# Nanobody swaps against a NIPSNAP domain-containing protein

The target is a NIPSNAP domain-containing protein from a Chloroflexota bacterium.

Target sequence: MYRYRAYQQVIYGRFNEFLKAWQELSAISRKKGWPEPSVWTPTVGTANEAVVEVEFQNLAAFQSYSDAFQSDAEAMKLFRGTAEIVVQGSAHDEIVEQVTKPLA

Starting nanobody, numbered sequentially along the chain: QVQLQESGGGLVQAGGSLRLSCTTSGFPASLYKMSWFRQAPGEEREFVGEIGRGPFFERYADSVKGRFTISRDNAKNTFYLQMNSLKTEDTAVYYCARSLDSRGDPNDLSNYDPWGQGTQVTVSS

Predicted starting complex, target first:
């Protein structure tokens, strides 16, 4: 089991725009049969970090998703539209593998 | 052996477009962040842009935002730099590089290994 995570800091006052963009991206994901992203944020104080996460059974599924998303003009337009509402230089991504097995 | 090789450079008129390619081998390129840099004569290499291992990460230098786009084709082990609305100040040798996942200053060259050999882009007025 693998998870792709994208981290960014949302400009203060712009979180609703960020959420709307990712709600639209989630709708596109449902329409295309892609795994849907989940969005996570601290609910405390001045925290402005958001994490977008997608889960995959294997790396081949991740590669197929990444290629399909990058080739989709509607999805890429929505994603690129978030660039002006996140703090420049705050972004990074990772892919992690679950190395423990679920208990039976 | 880990290798990066740029291609697609050349002479182009201002206002024109050009697409550079970076072909990778010797590592699972789809699992890495990949960056483009450029170096004009007498200057240091400067960051142009970076694409993440997945689709939710792109960043660009302010000087190229809205004009340049990075993309990848994992089936061909190739990364692209699409350059539109070219200006004479875009004249440089362009390099691709594998990012070492630094969250720091993109112009810290120690955050990248390996580098391609470079391809010349010349924008004439």
């Amino acid at each position: 089991m693998y998870r792709y995570r994208a981290y960014q800091q949302v400009i203060y006052g712009r979180f609703n725009e960020f959420l709307k963009a990712w709600q639209e991206l989630s709708a596109i994901s449902r329409k295309k049969g892609w795994p849907e992203p989940s969005v996570w944020t601290p609910t405390v104080g001045t925290a402005n970090e958001a994490v977008v996460e997608v889960e995959f059974q294997n790396l081949a599924a991740f590669q197929s998703y990444s290629d399909a998303f990058q080739s989709d003009a509607e999805a890429m337009k929505l994603f690129r539209g978030t660039a002006e509402i996140v703090v420049q230089g705050s972004a990074h991504d990772e892919i992690v593998e679950q190395v423990t097995k679920p208990l039976a | 052996q880990v290798q990066l090789q740029e291609s697609g450079g050349g002479l182009v008129q201002a206002g024109g477009s050009l697409r550079l390619s970076c072909t990778t081998s010797g590592f699972p390129a789809s699992l890495y962040k990949m960056s483009w840099f450029r170096q004009a004569p007498g200057e240091e290499r400067e960051f142009v842009g970076e694409i993440g291992r997945g689709p939710f990460f792109e960043r660009y230098a302010d000087s190229v935002k809205g004009r340049f786009t990075i993309s990848r084709d994992n089936a061909k082990n190739t990364f692209y730099l699409q350059m539109n609305s070219l200006k004479t100040e875009d004249t440089a040798v362009y390099y691709c590089a594998r990012s070492l996942d630094s969250r720091g200053d993109p112009n810290d060259l120690s955050n990248y290994d390996p580098w391609g050999q470079g391809t010349q882009v010349t924008v004439s007025s």

All structures and effects described here are computed predictions of the binding interface, not measurements.

## G52D

Binder Gly52 in CDR2 grazes target Asp93. What does aspartate do here?

Result: A large predicted loss, so the starting design remains the reference, the best so far. No reliable pose emerges; the added side chain may crowd the loop or repel Asp93.

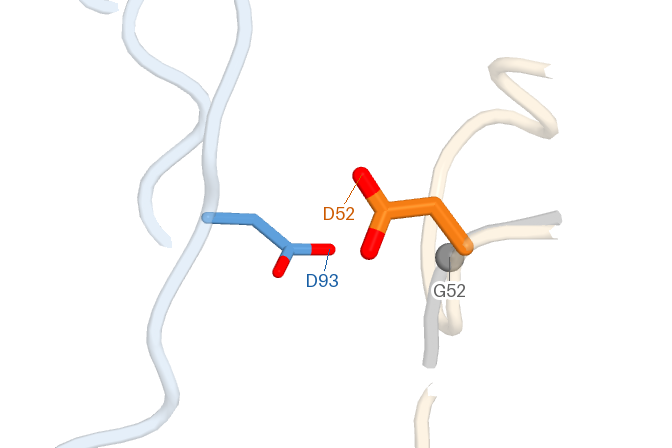
G52D beside target Asp93, with old side chains gray, new ones orange and target residues blue. Only one of the repeated predictions is pictured each time, with dashes for its possible hydrogen bonds; the text counts only contacts that most of the models share.

## E58F

Binder Glu58 in CDR2 rests against target Phe79 and forms a salt bridge with Arg80. How does phenylalanine compare?

Result: This swap brings a predicted loss and an uncertain pose. A neutral ring cannot supply the salt bridge, which is the likely cost.

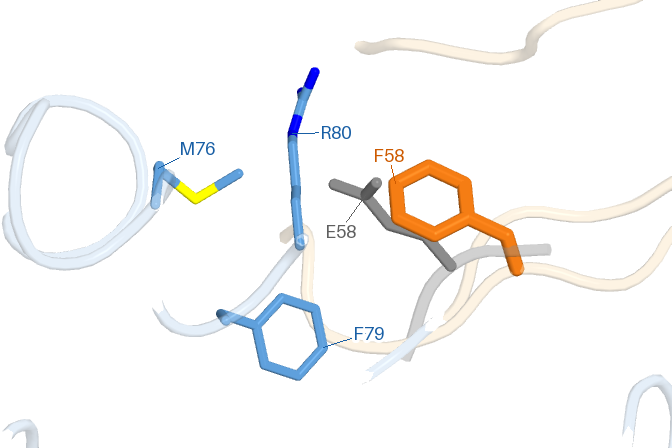
E58F with target Met76, Phe79 and Arg80.

## P55L

Binder Pro55 in CDR2 nestles against target Tyr4, Tyr65, Ser66 and Phe69. What happens with leucine?

Result: No appreciable predicted change, and proline stays. Leu55 contacts target Tyr4, Trp22, Val52, Tyr65 and Phe79, and takes over binder Phe56's backbone hydrogen bond to Tyr4. The new packing may offset lost backbone bonds to target Asp93.

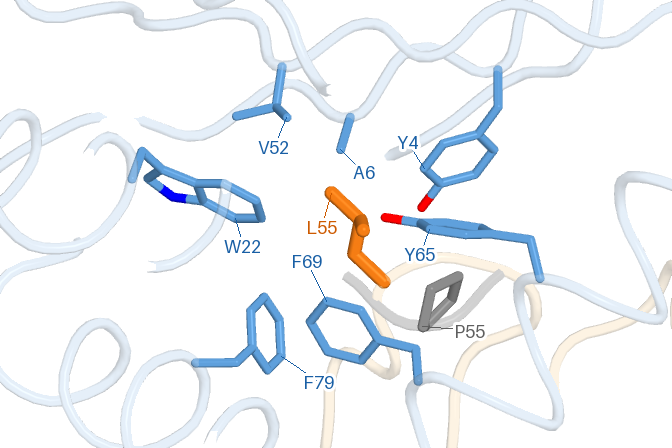
P55L among target Tyr4, Trp22, Tyr65, Phe69 and Phe79.

## F56I

Binder Phe56 in CDR2 fills a pocket of target Tyr4, Ala6, Trp22, Val52, Val54, Tyr65, Phe69 and Phe79. How does isoleucine fare?

Result: A loss is predicted, and the mutant cannot be placed reliably. Isoleucine is hydrophobic too, but probably fills this aromatic pocket less well than a broad ring.

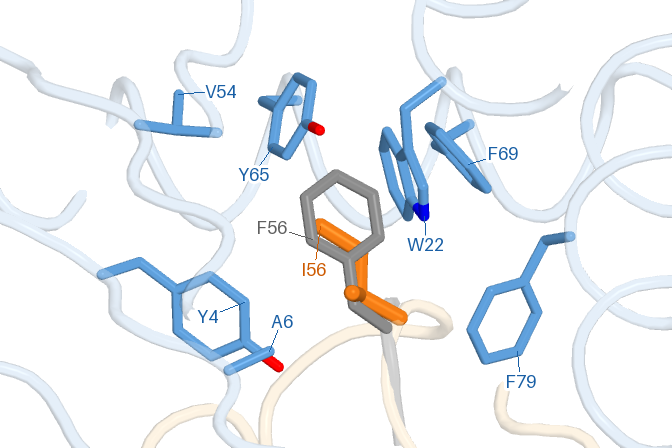
F56I among target Tyr4, Trp22, Tyr65, Phe69 and Phe79.

## R53A

Binder Arg53 in CDR2 makes hydrogen bonds and a salt bridge to target Asp93, and touches Glu94 and Ile95. What follows from trimming it to alanine?

Result: A predicted gain makes this mutant the reference. Ala53 only brushes target Phe62 and Ser66, while binder Lys33 now pairs with Asp93. A small residue may let the loop settle more easily.

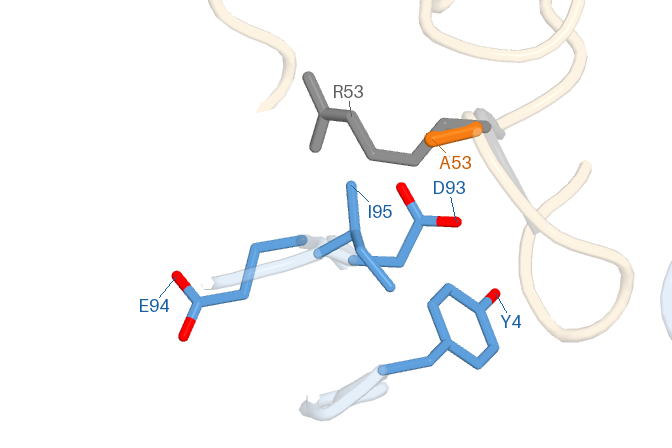
R53A with target Tyr4, Asp93, Glu94 and Ile95.

## A53R, G54L, P55M and F57L

In CDR2, Ala53 and Gly54 skim the target, Pro55 meets its Tyr4 and Tyr65, and Phe57 lies along its Ala91, His92 and Asp93. What do these swaps do together?

Result: They give a predicted loss. Leu54 takes over much of proline's site, and binder Phe56 loses its hydrogen bond to target Tyr4 and its contact with Trp22. The loop seems displaced, though no single swap can be blamed.

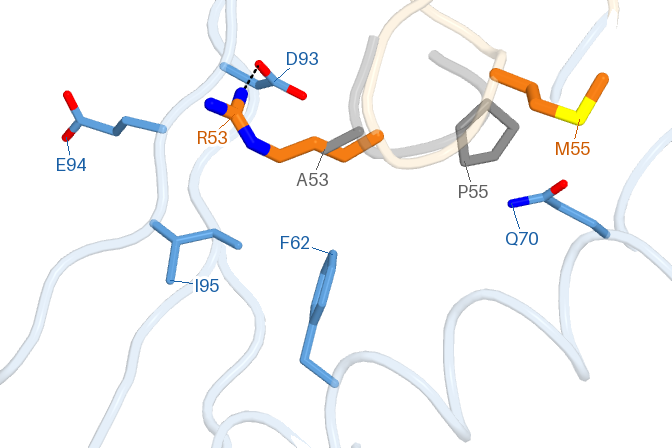
P55M and A53R near target Phe62, Gln70 and Asp93, with the old binder laid onto the new pose.

## N111E

Binder Asn111 in CDR3 has no lasting target contact. Does a negative charge matter here?

Result: The prediction is essentially unchanged, and asparagine stays. Binder Lys65 gains a hydrogen bond to target Gln88, but Glu111 itself finds no partner, which probably explains the indifference.

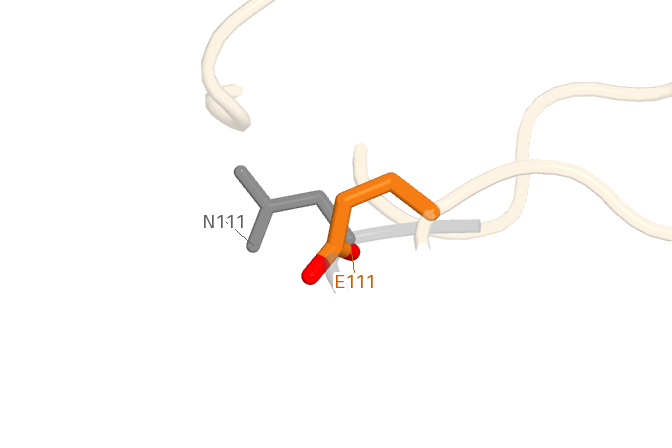
N111E, with no target residue close enough to draw.

## L31I, I51V, G52I and P55E

Binder Leu31 in CDR1 and Ile51 and Gly52 in CDR2 lightly touch target Gln63, Gln70 and Asp93, respectively, while Pro55 sits against aromatic rings. How does this combination fare?

Result: The predicted loss is large, with no dependable pose. Bulk at 52 and charge at 55 are plausible causes, but their effects cannot be separated.

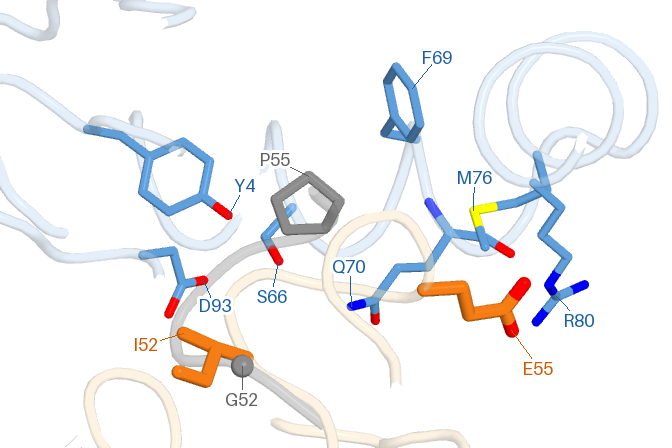
P55E and G52I near target Tyr4, Phe69 and Asp93, with the mutant laid onto the reference's pose.

## A53L

Binder Ala53 just reaches target Phe62 and Ser66. What does a larger hydrophobic residue do?

Result: Leucine produces a predicted loss. It contacts target Asp93 and Glu94, but binder Pro55 leaves target Tyr65, suggesting that the bulk disturbs neighboring packing.

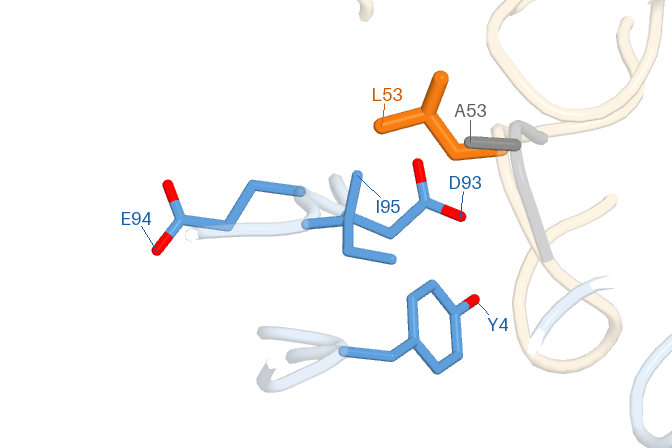
A53L with target Tyr4, Asp93, Glu94 and Ile95.

## S30V, G52A, E58T and N111A

Binder Ser30 in CDR1 hydrogen-bonds to target Gln63, Gly52 borders target Asp93, Glu58 pairs with target Arg80, and Asn111 has no steady partner. What if all four change?

Result: A large predicted loss follows, and the pose is unresolved. Removing the charge at 58 or the glycine at 52 could be responsible; this mutant isolates neither.

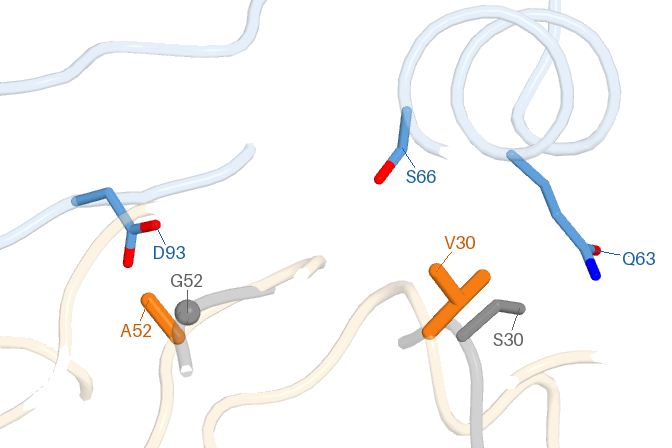
S30V and G52A with target Gln63, Ser66 and Asp93.

## P55A

Binder Pro55 still contacts target Tyr4, Tyr65, Ser66 and Phe69. How does alanine compare?

Result: It causes a large predicted loss. Ala55 touches only target Gln70, and binder Phe56 loses its bond to target Tyr4 and its contact with Phe79. Alanine probably offers neither proline's rigidity nor leucine's compensating reach.

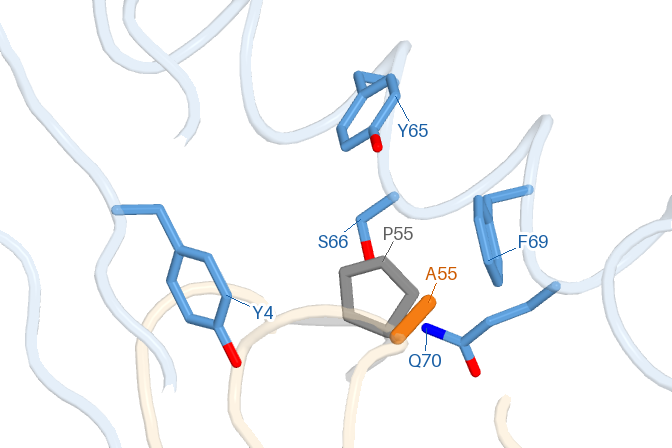
P55A with target Tyr4, Tyr65, Ser66, Phe69 and Gln70.

## G52A, G54R, E58Y and R103E

Both binder glycines skim target Asp93, Glu58 pairs with target Arg80, and Arg103 in CDR3 leans on target His92. What comes of replacing them?

Result: The mutant shows a large predicted loss and docks differently. Tyr58 now meets target Phe62, Ser66, Gln70 and Asp93, Arg54 grazes target Ala83, and Ala52 and Glu103 lack steady contacts. Together, the swaps apparently disfavor the original fit.

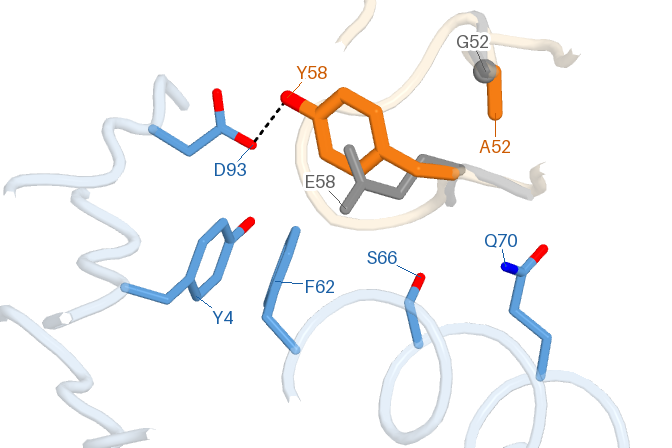
E58Y and G52A near target Phe62, Ser66, Gln70 and Asp93, with the old binder laid onto the new pose.

## A29F

Binder Ala29 in CDR1 makes no consistent target contact. What does phenylalanine do there?

Result: A gain is predicted, and Phe29 joins Ala53 in the reference. The ring has no steady partner either. Binder Lys65 gains a hydrogen bond to target Gln88 and Glu58 leaves target Phe79, but the contacts do not clearly explain the gain.

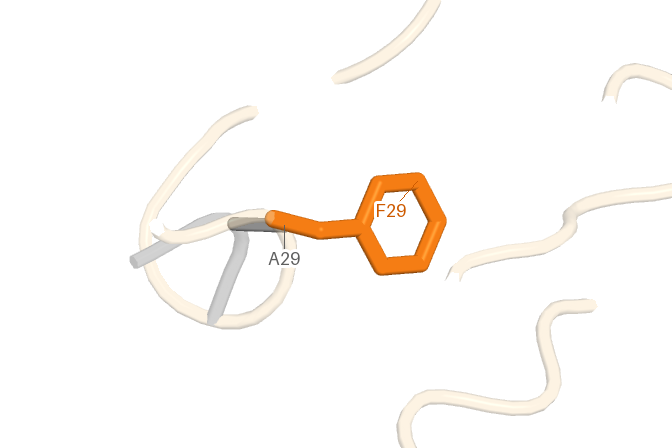
A29F, with no target residue near enough to show.

## E58A

Binder Glu58 now engages only target Arg80, through packing and a salt bridge. What happens with alanine?

Result: A large predicted loss, without a trustworthy pose. As with phenylalanine, the missing negative charge is the likely reason.

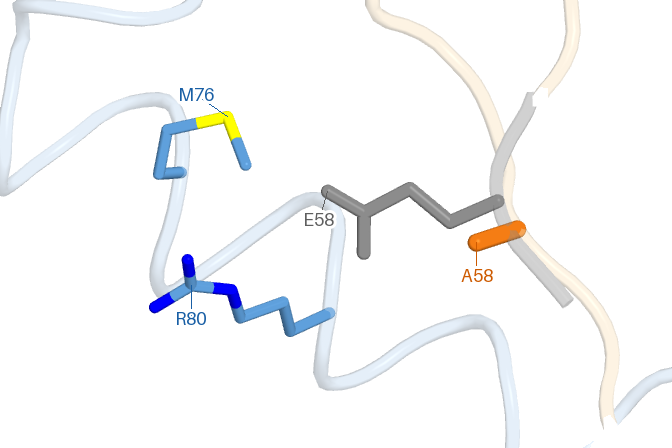
E58A with target Met76 and Arg80.

## A53Y

In this reference, binder Ala53 makes a backbone hydrogen bond to target Ser66. How does tyrosine fare?

Result: The swap yields a predicted loss. Tyr53 lies along target Asp93, Glu94 and Ile95, but binder Pro55 again loses target Tyr65. The extra contacts seem not to repay the cost of bulk.

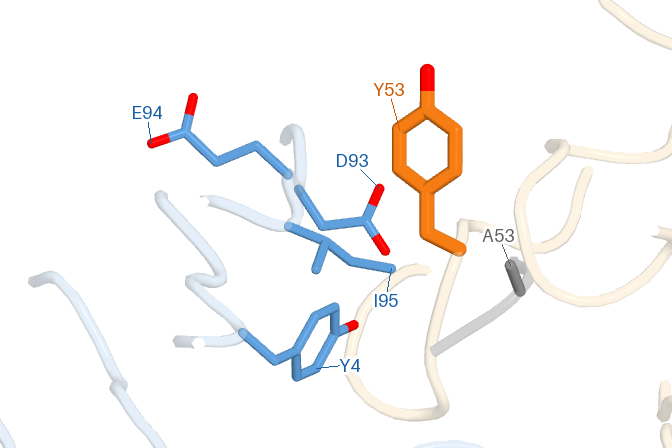
A53Y with target Tyr4, Asp93, Glu94 and Ile95.

## F57V

Binder Phe57 covers target Ala91, His92 and Asp93. What does the smaller valine do?

Result: Little changes in the prediction, and the reference stands. Val57 touches the same three residues, so the ring appears dispensable.

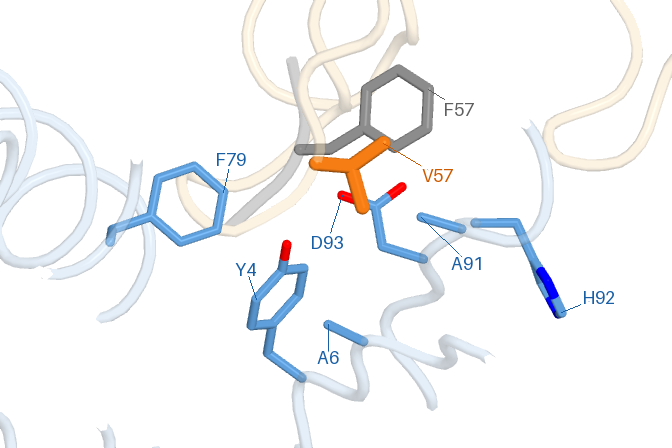
F57V with target Ala91, His92 and Asp93.

## F56W

Binder Phe56 occupies the aromatic pocket, with a backbone hydrogen bond to target Tyr4. How does tryptophan compare?

Result: The two are predicted to be about level, so phenylalanine stays. Trp56 keeps those contacts and adds target Pro37 and Glu53. The pocket seems to accept a larger ring without rewarding it.

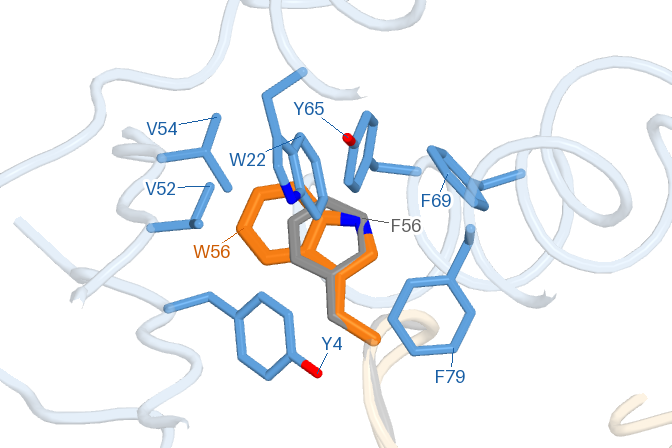
F56W among target Tyr4, Trp22, Tyr65, Phe69 and Phe79.

## P55V

Binder Pro55 rests against target Tyr4, Tyr65, Ser66 and Phe69. What about valine, which is similar in size?

Result: Valine brings a large predicted loss and no settled pose. Since leucine is tolerated, branching right beside the backbone may be what suits this turn poorly.

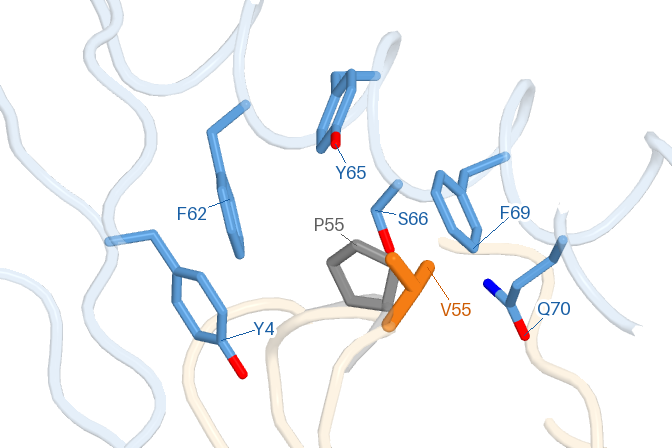
P55V with target Tyr4, Tyr65, Ser66 and Phe69.

## S30V, F57I, S99A and G104A

Binder Ser30 hydrogen-bonds to target Gln63, and Phe57 covers target Ala91, His92 and Asp93. Ser99 and Gly104 in CDR3 lack steady target contacts. What is the joint effect?

Result: A predicted gain carries all four swaps into the reference. Val30 packs against target Phe62 and Gln63, Ile57 keeps phenylalanine's partners, and neither new alanine engages the target. Binder Ala53 and Gly54 gain backbone bonds to target Asp93, while Lys33 loses its salt bridge. Closer packing and backbone pairing may help, but no swap earns the credit alone.

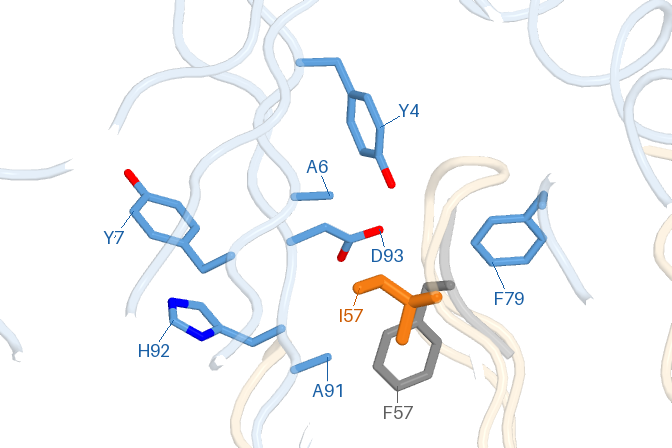
F57I with target Ala91, His92 and Asp93.

## What this target wants

The best design combines A29F, S30V, R53A, F57I, S99A and G104A, for a large predicted gain over the start.

Final sequence: QVQLQESGGGLVQAGGSLRLSCTTSGFPFVLYKMSWFRQAPGEEREFVGEIGAGPFIERYADSVKGRFTISRDNAKNTFYLQMNSLKTEDTAVYYCARALDSRADPNDLSNYDPWGQGTQVTVSS

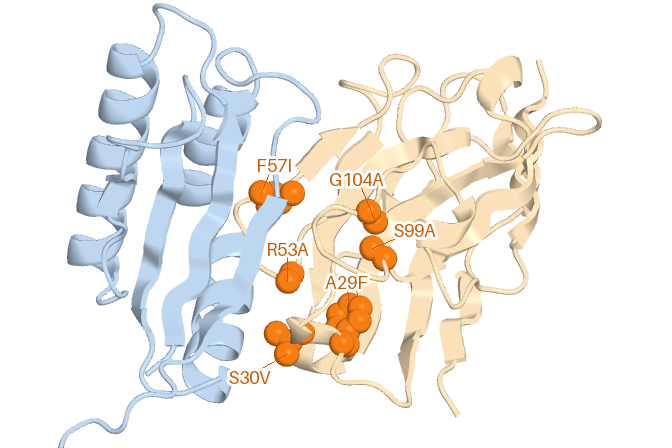
The final complex, with the target pale blue, the binder pale orange and side chains that differ from the start as orange spheres.

The predictions favor an interface carried by CDR2. Binder position 56 suits an aromatic ring in the pocket around target Tyr4, Trp22, Tyr65 and Phe69. Position 55 suits proline or leucine, and 58 suits glutamate opposite target Arg80. Position 53 does best with alanine, while 57 accepts hydrophobic side chains of different sizes along target Ala91 to Asp93.

In the final model, binder Ala53 and Gly54 make backbone bonds to target Asp93. Around this core, binder Val30 meets target Phe62 and Gln63, framework Arg72 and Asn74 meet target Gln70 and Asp67, and binder Arg103 meets target His92.

The predictions disfavor bulk at 53, alanine or valine at 55, isoleucine at 56 and removal of the charge at 58. They also favor keeping binder Gly52 and Gly54: every mutant replacing either shows a predicted loss, although only G52D tests such a swap alone.